The target was lipoate--protein ligase from Archaea.

Target sequence: MHTQAMEKVEGGKLLVIKVDFGDKIEKVDITGDFFAHPEESIKEIEKRLAGIKKDFDEKEIAEELQKVIAEKGYQLIGLDAAAIARVLKKAVDQK

Starting nanobody (VHH), numbered sequentially along the chain: EVQLVESGGGVVQPGGSLRLSCVASRIDYEIYLMAWYRQTPGNQRDWLATISFLGYTDYADSVKGRFTVSRDNAKNTVYLQMNSLRPEDTALYYCRDHIEEYWGQGTLVTVSS

Predicted complex (target, then binder):
Amino acid sequence: MHTQAMEKVEGGKLLVIKVDFGDKIEKVDITGDFFAHPEESIKEIEKRLAGIKKDFDEKEIAEELQKVIAEKGYQLIGLDAAAIARVLKKAVDQK
Amino acid sequence: EVQLVESGGGVVQPGGSLRLSCVASRIDYEIYLMAWYRQTPGNQRDWLATISFLGYTDYADSVKGRFTVSRDNAKNTVYLQMNSLRPEDTALYYCRDHIEEYWGQGTLVTVSS
Repeated sequence: MHTQAMEKVEGGKLLVIKVDFGDKIEKVDITGDFFAHPEESIKEIEKRLAGIKKDFDEKEIAEELQKVIAEKGYQLIGLDAAAIARVLKKAVDQK
Repeated sequence: EVQLVESGGGVVQPGGSLRLSCVASRIDYEIYLMAWYRQTPGNQRDWLATISFLGYTDYADSVKGRFTVSRDNAKNTVYLQMNSLRPEDTALYYCRDHIEEYWGQGTLVTVSS
């Protein structure tokens, strides 16, 4: 399935997540009005989400992403682990 | 430019165990969604197991309960623990990077009495 979800985050900035999934997430595409440093950090986050179950626990994924962001020292403005997990859950829950 | 390198294959008796390992040839290449496959002569590669970066796993029915995929992200390594081996498990075993679609060269597992 190919779905997407979006949410206006802090300051009216847009976050869009597109997802390809079956029983598991196959591909995630995160775009929007945010700053991410280093420039590859978003692609690295996307790759870490591949292969998780579509019925993932939102809080668990948010916590795991926060650990990765802290460990790697990613600098994200207008985007955080909670927003990624929340919008990804919206995307996989759509019909 | 990136090679996946499998190791740990060998000859083992039925009922025995082996542990396979998979690493990337480049120290700066981080592995993400990884899978194990096997192949017998004249046949397609059969999917066995997949493991996500976060540790989510899935298994083919033919190996469920006998094979366990795991990973050590600090060592950038994926493992396949194979227990209760049978002669039909004799094959060339490959790891695969499902993000960039790289394959390894394979490691041979022979199960014979």

All structures and effects on binding were computed with a predictive model, and none was measured.

## Variant 1: Leu33Phe

Leu33Phe, in the binder's CDR1 loop, was predicted to impair binding severely. The leucine had rested against Ala50 and Gly51 in a target loop, whereas the variant could not be placed on the target with confidence. These small residues present a surface close to the backbone, which may accommodate a rigid ring poorly.

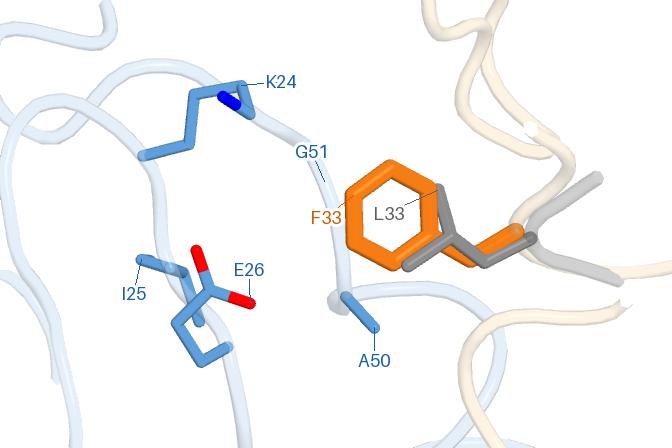
Leu33Phe near target Lys24, Ala50 and Gly51, with the old side chain in gray, the new one in orange and target residues in blue. In every panel, a dashed line is a polar contact in that particular model; some don't hold up in repeat predictions, and the text doesn't count them.

## Variant 2: Leu33Tyr

With Leu33Tyr, predicted affinity decreased relative to the starting design. Leucine's contact with target Ala50 and Gly51 again gave way to an uncertain binding arrangement. The shared result suggested that aromatic bulk suited this spot poorly, with or without a hydroxyl.

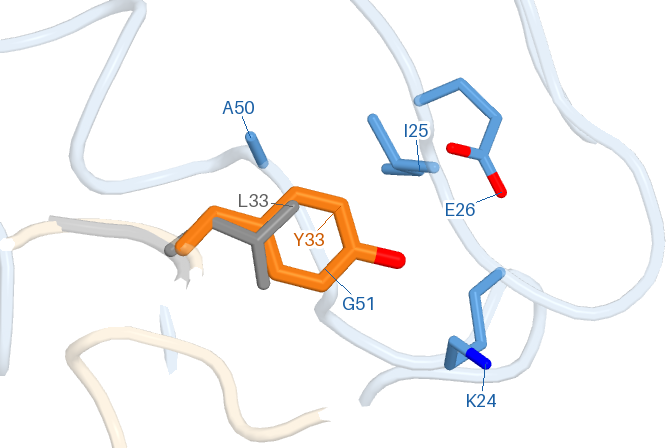
Leu33Tyr near target Lys24, Ala50 and Gly51.

## Variant 3: Thr57Phe

Thr57Phe, in CDR2, left predicted binding about the same. Both side chains only grazed target Lys24, so the added hydrophobic surface apparently found little to cover. A hydrogen bond between binder Tyr56 and target Glu60 disappeared, and the edit was not kept.

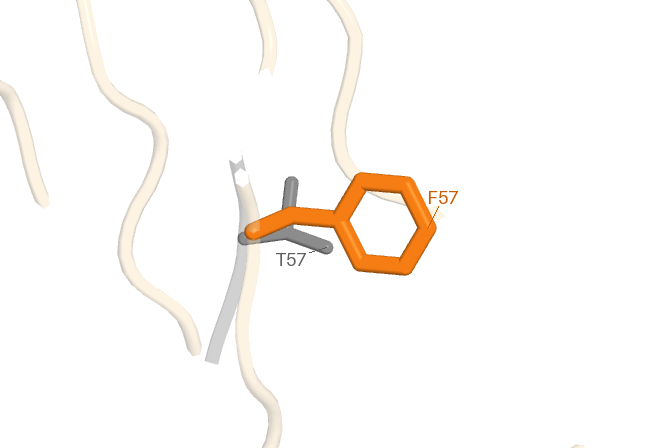
Thr57Phe, with no target residue near enough to be drawn.

## Variant 4: His98Asn

His98Asn, in CDR3, was predicted to improve binding. Neither histidine nor the smaller asparagine touched the target consistently, and binder Tyr56 lost its hydrogen bond to target Glu60, so the contacts did not explain the gain. An indirect effect on the shape of CDR3 was one possibility. This variant became the best design so far, and Asn98 was carried forward.

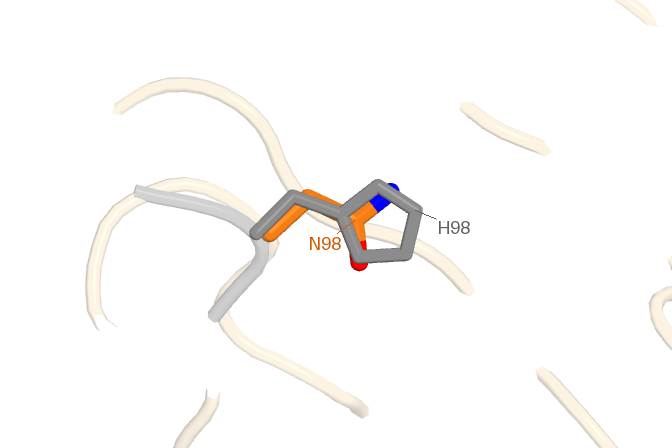
His98Asn, with no target residue close enough to show.

## Variant 5: Leu33Phe with Asn98

When Leu33Phe was added to the Asn98 design, the modelled interface deteriorated. Leucine here touched target Ala50, while phenylalanine also reached Gly51. Binder Tyr56 regained its hydrogen bond to target Glu60, and binder Asp58 formed a salt bridge with target Lys24. These additions did not explain the decline, and showed that more contact need not mean a better fit.

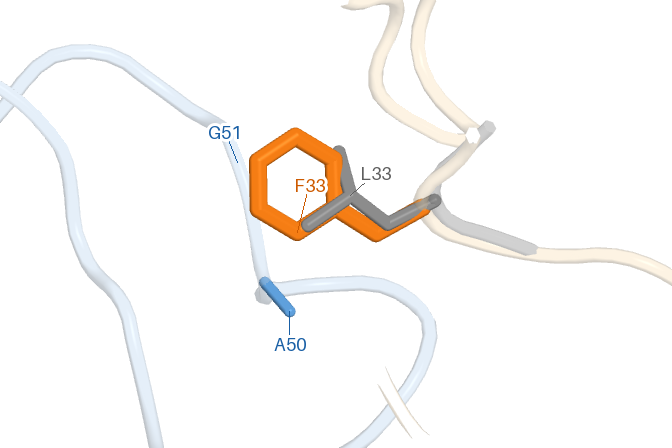
Leu33Phe beside target Ala50 and Gly51.

## Variant 6: Ser52Thr

The CDR2 edit Ser52Thr made the nanobody far less likely to bind, by the model. Serine had lain against target Gly51, but with threonine no reliable complex emerged. Glycine lets a partner approach its backbone closely, so even an extra methyl group may have been too much.

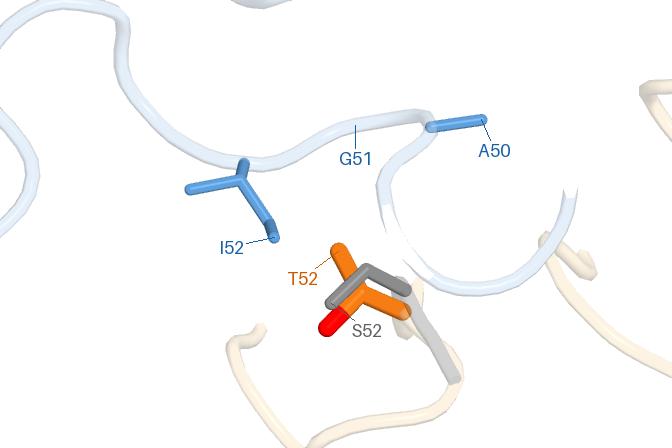
Ser52Thr beside target Ala50, Gly51 and Ile52.

## Variant 7: Asp58Lys

Predicted affinity decreased sharply with Asp58Lys in CDR2. Aspartate had sat against Lys24 in a target loop, and after the edit the binder's position became uncertain. Replacing a negative charge with a positive one beside that lysine probably turned attraction into repulsion.

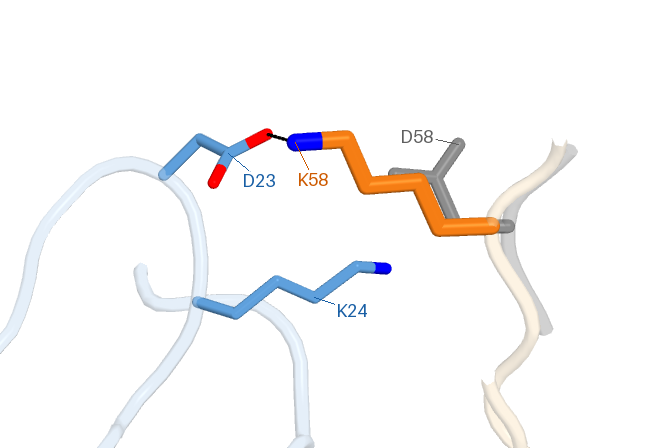
Asp58Lys near target Asp23 and Lys24.

## Variant 8: Tyr32Asn

Tyr32Asn, in CDR1, was predicted to weaken binding. Tyrosine had lain across Lys47 and Arg48 on a target helix, whereas asparagine merely brushed Lys47. Lysine and arginine have long hydrocarbon stems that a ring can cover, and the short amide probably lacked the reach. The hydrogen bond from binder Tyr56 to target Glu60 returned but did not compensate.

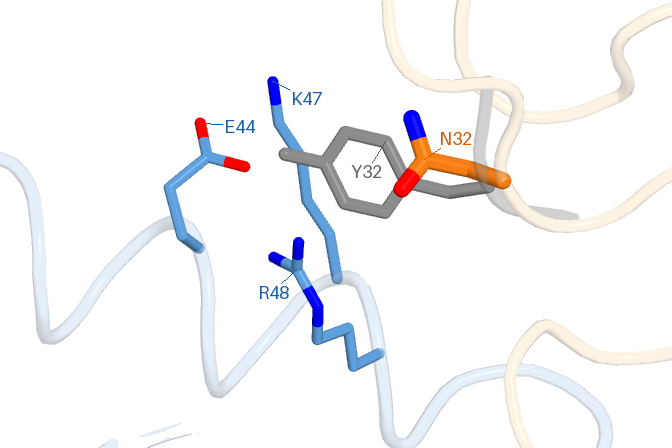
Tyr32Asn with target Glu44, Lys47 and Arg48.

## Variant 9: Asp58Trp

The modelled interface deteriorated with Asp58Trp. Tryptophan preserved the contact with target Lys24 and extended to Gly51, but carried no charge. Together with the lysine edit, this suggested that an acidic group near Lys24 was worth more than added surface.

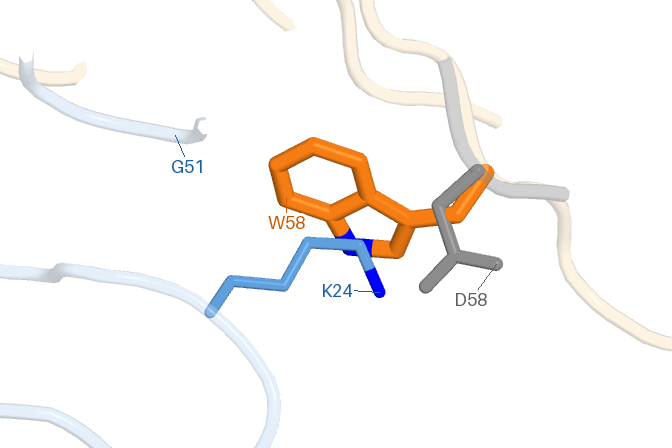
Asp58Trp with target Lys24 and Gly51.

## Variant 10: Leu33Val

Leu33Val was predicted to weaken binding greatly. Valine touched target Ala50 just as leucine had, so the contacts left the loss unexplained. Since both larger rings and a shorter, beta-branched side chain had fared worse, the position seemed to favor leucine's particular length and shape.

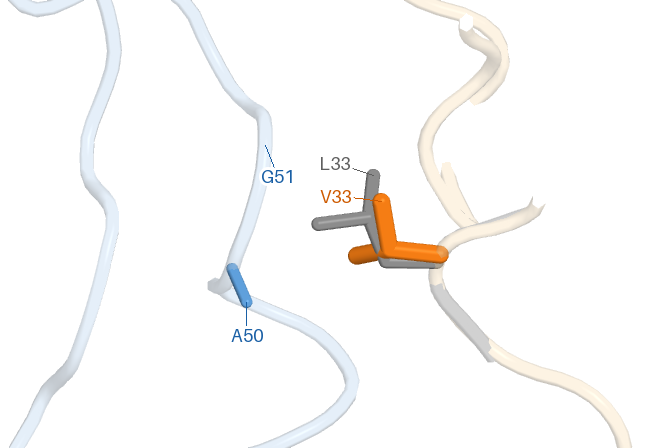
Leu33Val next to target Ala50 and Gly51.

## Variant 11: Ile99Phe

By the model, Ile99Phe in CDR3 left the nanobody less likely to bind. Isoleucine had leaned on target Lys47; phenylalanine did so too and also reached Ala50. Meanwhile, binder Leu33 lost its own contact with that alanine, so the ring may have displaced a better-fitting neighbor.

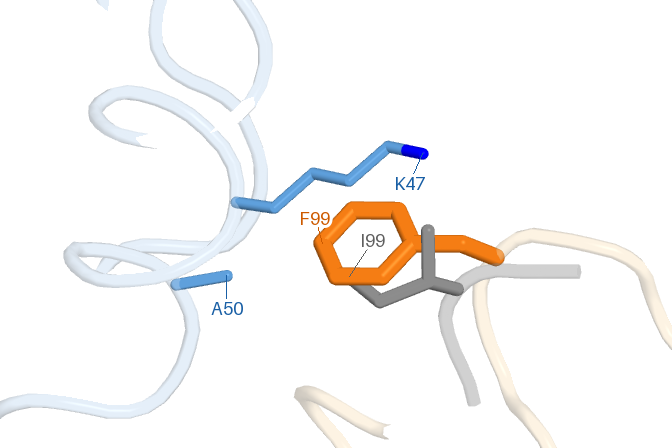
Ile99Phe next to target Lys47 and Ala50.

## Variant 12: Tyr56Trp

Tyr56Trp, in CDR2, decreased predicted affinity. Tryptophan retained tyrosine's contacts with target loop residues Ile52 and Lys53 and added the target's Phe56, while binder Asp58 gained a salt bridge to target Lys24. Nothing in these contacts accounted for the decrease, although the larger ring may have fitted less comfortably.

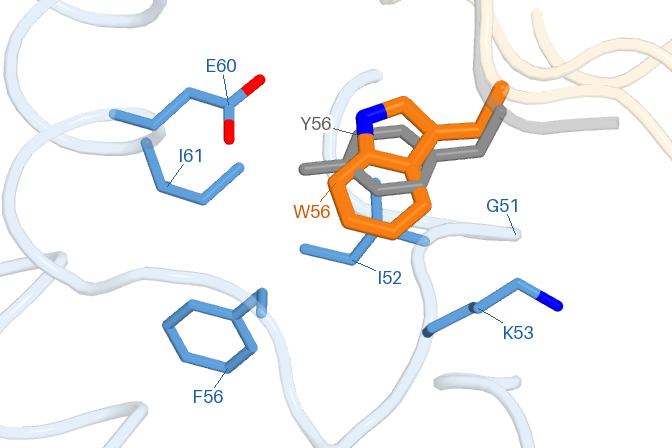
Binder edit Tyr56Trp among target Ile52, Lys53, Phe56, Glu60 and Ile61.

## Variant 13: Tyr32Trp

With Tyr32Trp, the modelled interface deteriorated badly. Tyrosine had covered target Lys47 and Arg48, but the tryptophan variant had no dependable placement. Given the earlier asparagine result, a single ring appeared to be about the size this patch of helix could use.

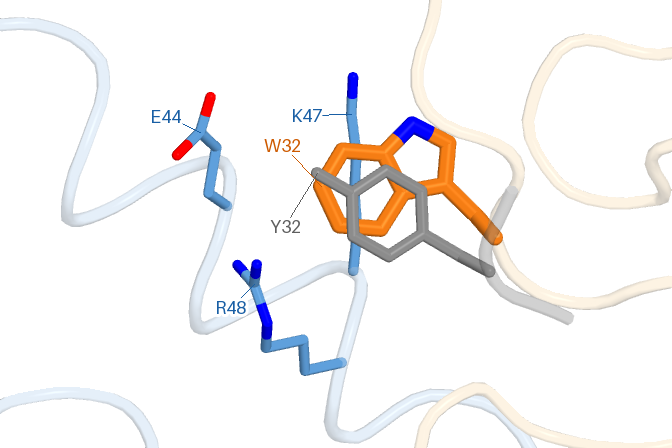
Tyr32Trp with target Glu44, Lys47 and Arg48.

## Variant 14: Phe53Tyr

Phe53Tyr, in CDR2, was predicted to strengthen binding. Both rings rested against target Arg48, and no new contact explained the gain. Tyrosine may have kept the broad aromatic face while offering a polar tip better suited to charged surroundings. The best design so far now carried Tyr53 and Asn98.

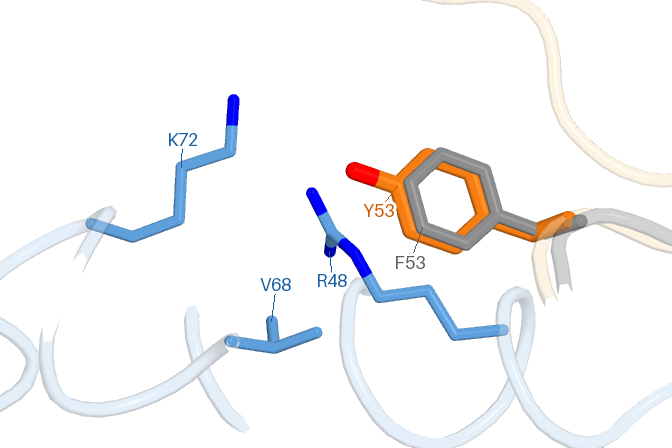
Phe53Tyr near target Arg48, Val68 and Lys72.

## Variant 15: Asp58Lys with Tyr53 and Asn98

Repeated on this design, Asp58Lys was predicted to impair binding. The new lysine stayed against target Lys24, as aspartate had, and the penalty was milder than before. Its direction was the same, consistent with a cost for bringing positive charges together.

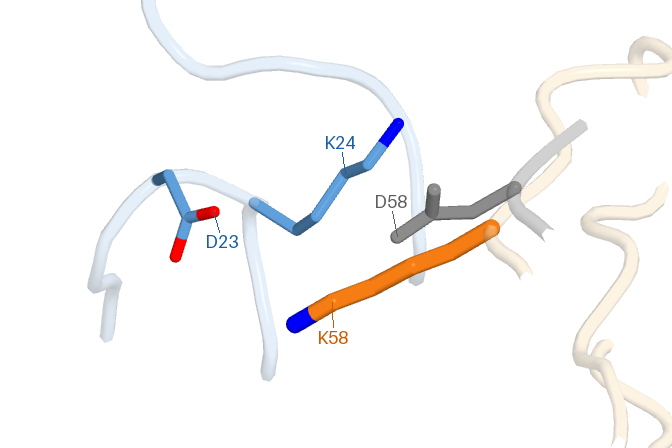
Asp58Lys beside target Asp23 and Lys24.

## Variant 16: Tyr53His

Predicted affinity decreased with Tyr53His. Histidine kept the contact with target Arg48 and added a hydrogen bond to it. Binder Leu54 also reached that arginine, but binder Tyr56 lost touch with target Lys53. The smaller ring may have shifted CDR2 in a way that cost more than the hydrogen bond supplied.

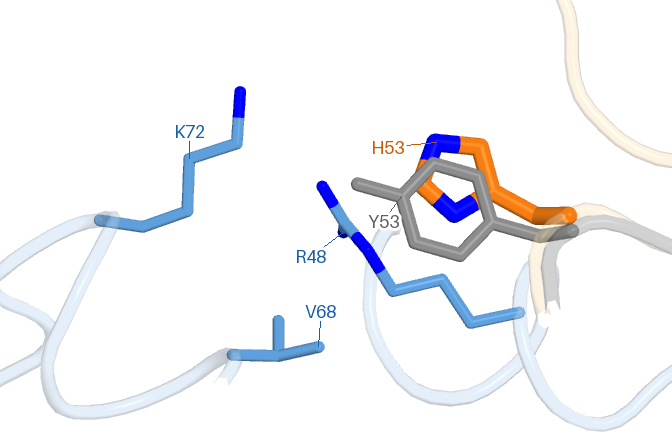
Tyr53His near target Arg48, Val68 and Lys72.

## Variant 17: Leu54His

Leu54His, in CDR2, made binding much less likely in the model. Leucine had touched Glu64 on a target helix, whereas the histidine variant found no well-defined position. The nearby target residues Leu65 and Val68 are hydrophobic, and burying a polar imidazole beside them was probably unfavorable.

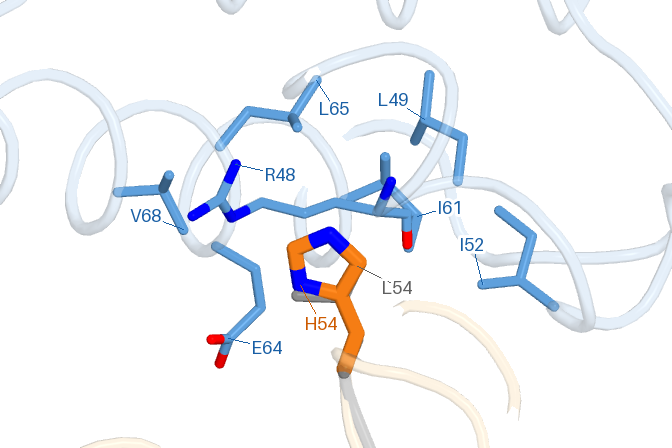
Leu54His laid onto the earlier design's pose, with target Arg48, Glu64, Leu65 and Val68.

## Variant 18: Ser52Lys

Ser52Lys brought a large decrease in predicted affinity. Serine had nestled against target Gly51, and with lysine the model could not settle on a convincing complex. As with threonine, lack of room was a plausible cause, perhaps compounded here by the charge of nearby target Lys24 and Lys53.

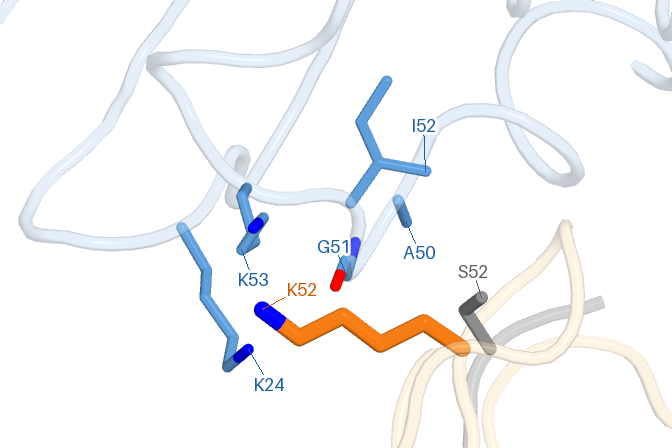
Ser52Lys laid onto the earlier design's pose, with target Lys24, Gly51 and Lys53.

## Variant 19: Leu54Phe

Leu54Phe was predicted to strengthen binding greatly. Where leucine had touched only target Glu64, phenylalanine also met Arg48, Leu65 and Val68. The ring appeared to fill a largely hydrophobic space between helical stretches of the target, for which leucine had too little reach and histidine was too polar. The edit was kept.

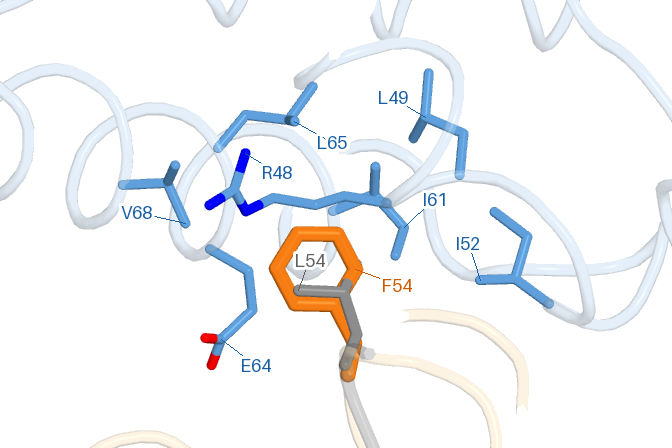
Leu54Phe among target Arg48, Glu64, Leu65 and Val68.

## The final design and what the target favors

The best design overall combined Phe53Tyr, Leu54Phe and His98Asn. It was predicted to bind far better than the starting nanobody, and its interface was modelled with confidence.

Final sequence: EVQLVESGGGVVQPGGSLRLSCVASRIDYEIYLMAWYRQTPGNQRDWLATISYFGYTDYADSVKGRFTVSRDNAKNTVYLQMNSLRPEDTALYYCRDNIEEYWGQGTLVTVSS

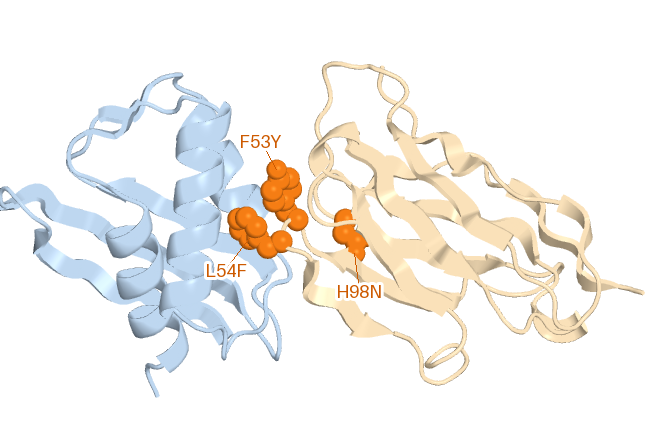
The whole final complex, with the target in pale blue, the binder in pale orange and side chains that differ from the start as orange spheres.

Against the target's helices, the predictions favored aromatic side chains of suitable size and polarity. Binder Tyr32 covered target Lys47 and Arg48, binder Tyr53 also met Arg48, and binder Phe54 reached the hydrophobic patch at target Leu65 and Val68. Histidine was disfavored at binder positions 53 and 54, as were asparagine and tryptophan at 32.

Along the target loop from Ala50 to Lys53, the predictions favored the existing fit: a small serine at binder position 52, leucine at 33 and tyrosine at 56. Larger replacements fared worse at each, as did valine at 33 and phenylalanine in place of the neighboring binder Ile99. Asparagine was preferred to histidine at 98, without any steady contact.

The target's basic residues were met by acidic ones. Binder Asp58 was preferred to lysine or tryptophan beside target Lys24. Binder Glu30 formed salt bridges with target Arg48 and Lys72, despite lying near the like-charged target Glu44, and binder Glu100 paired with target Lys47, although neither binder glutamate was varied. Overall, the predictions favored filling the hydrophobic patch with a nonpolar ring, while avoiding extra bulk against the target's Ala50 and Gly51 and positive charge beside its Lys24.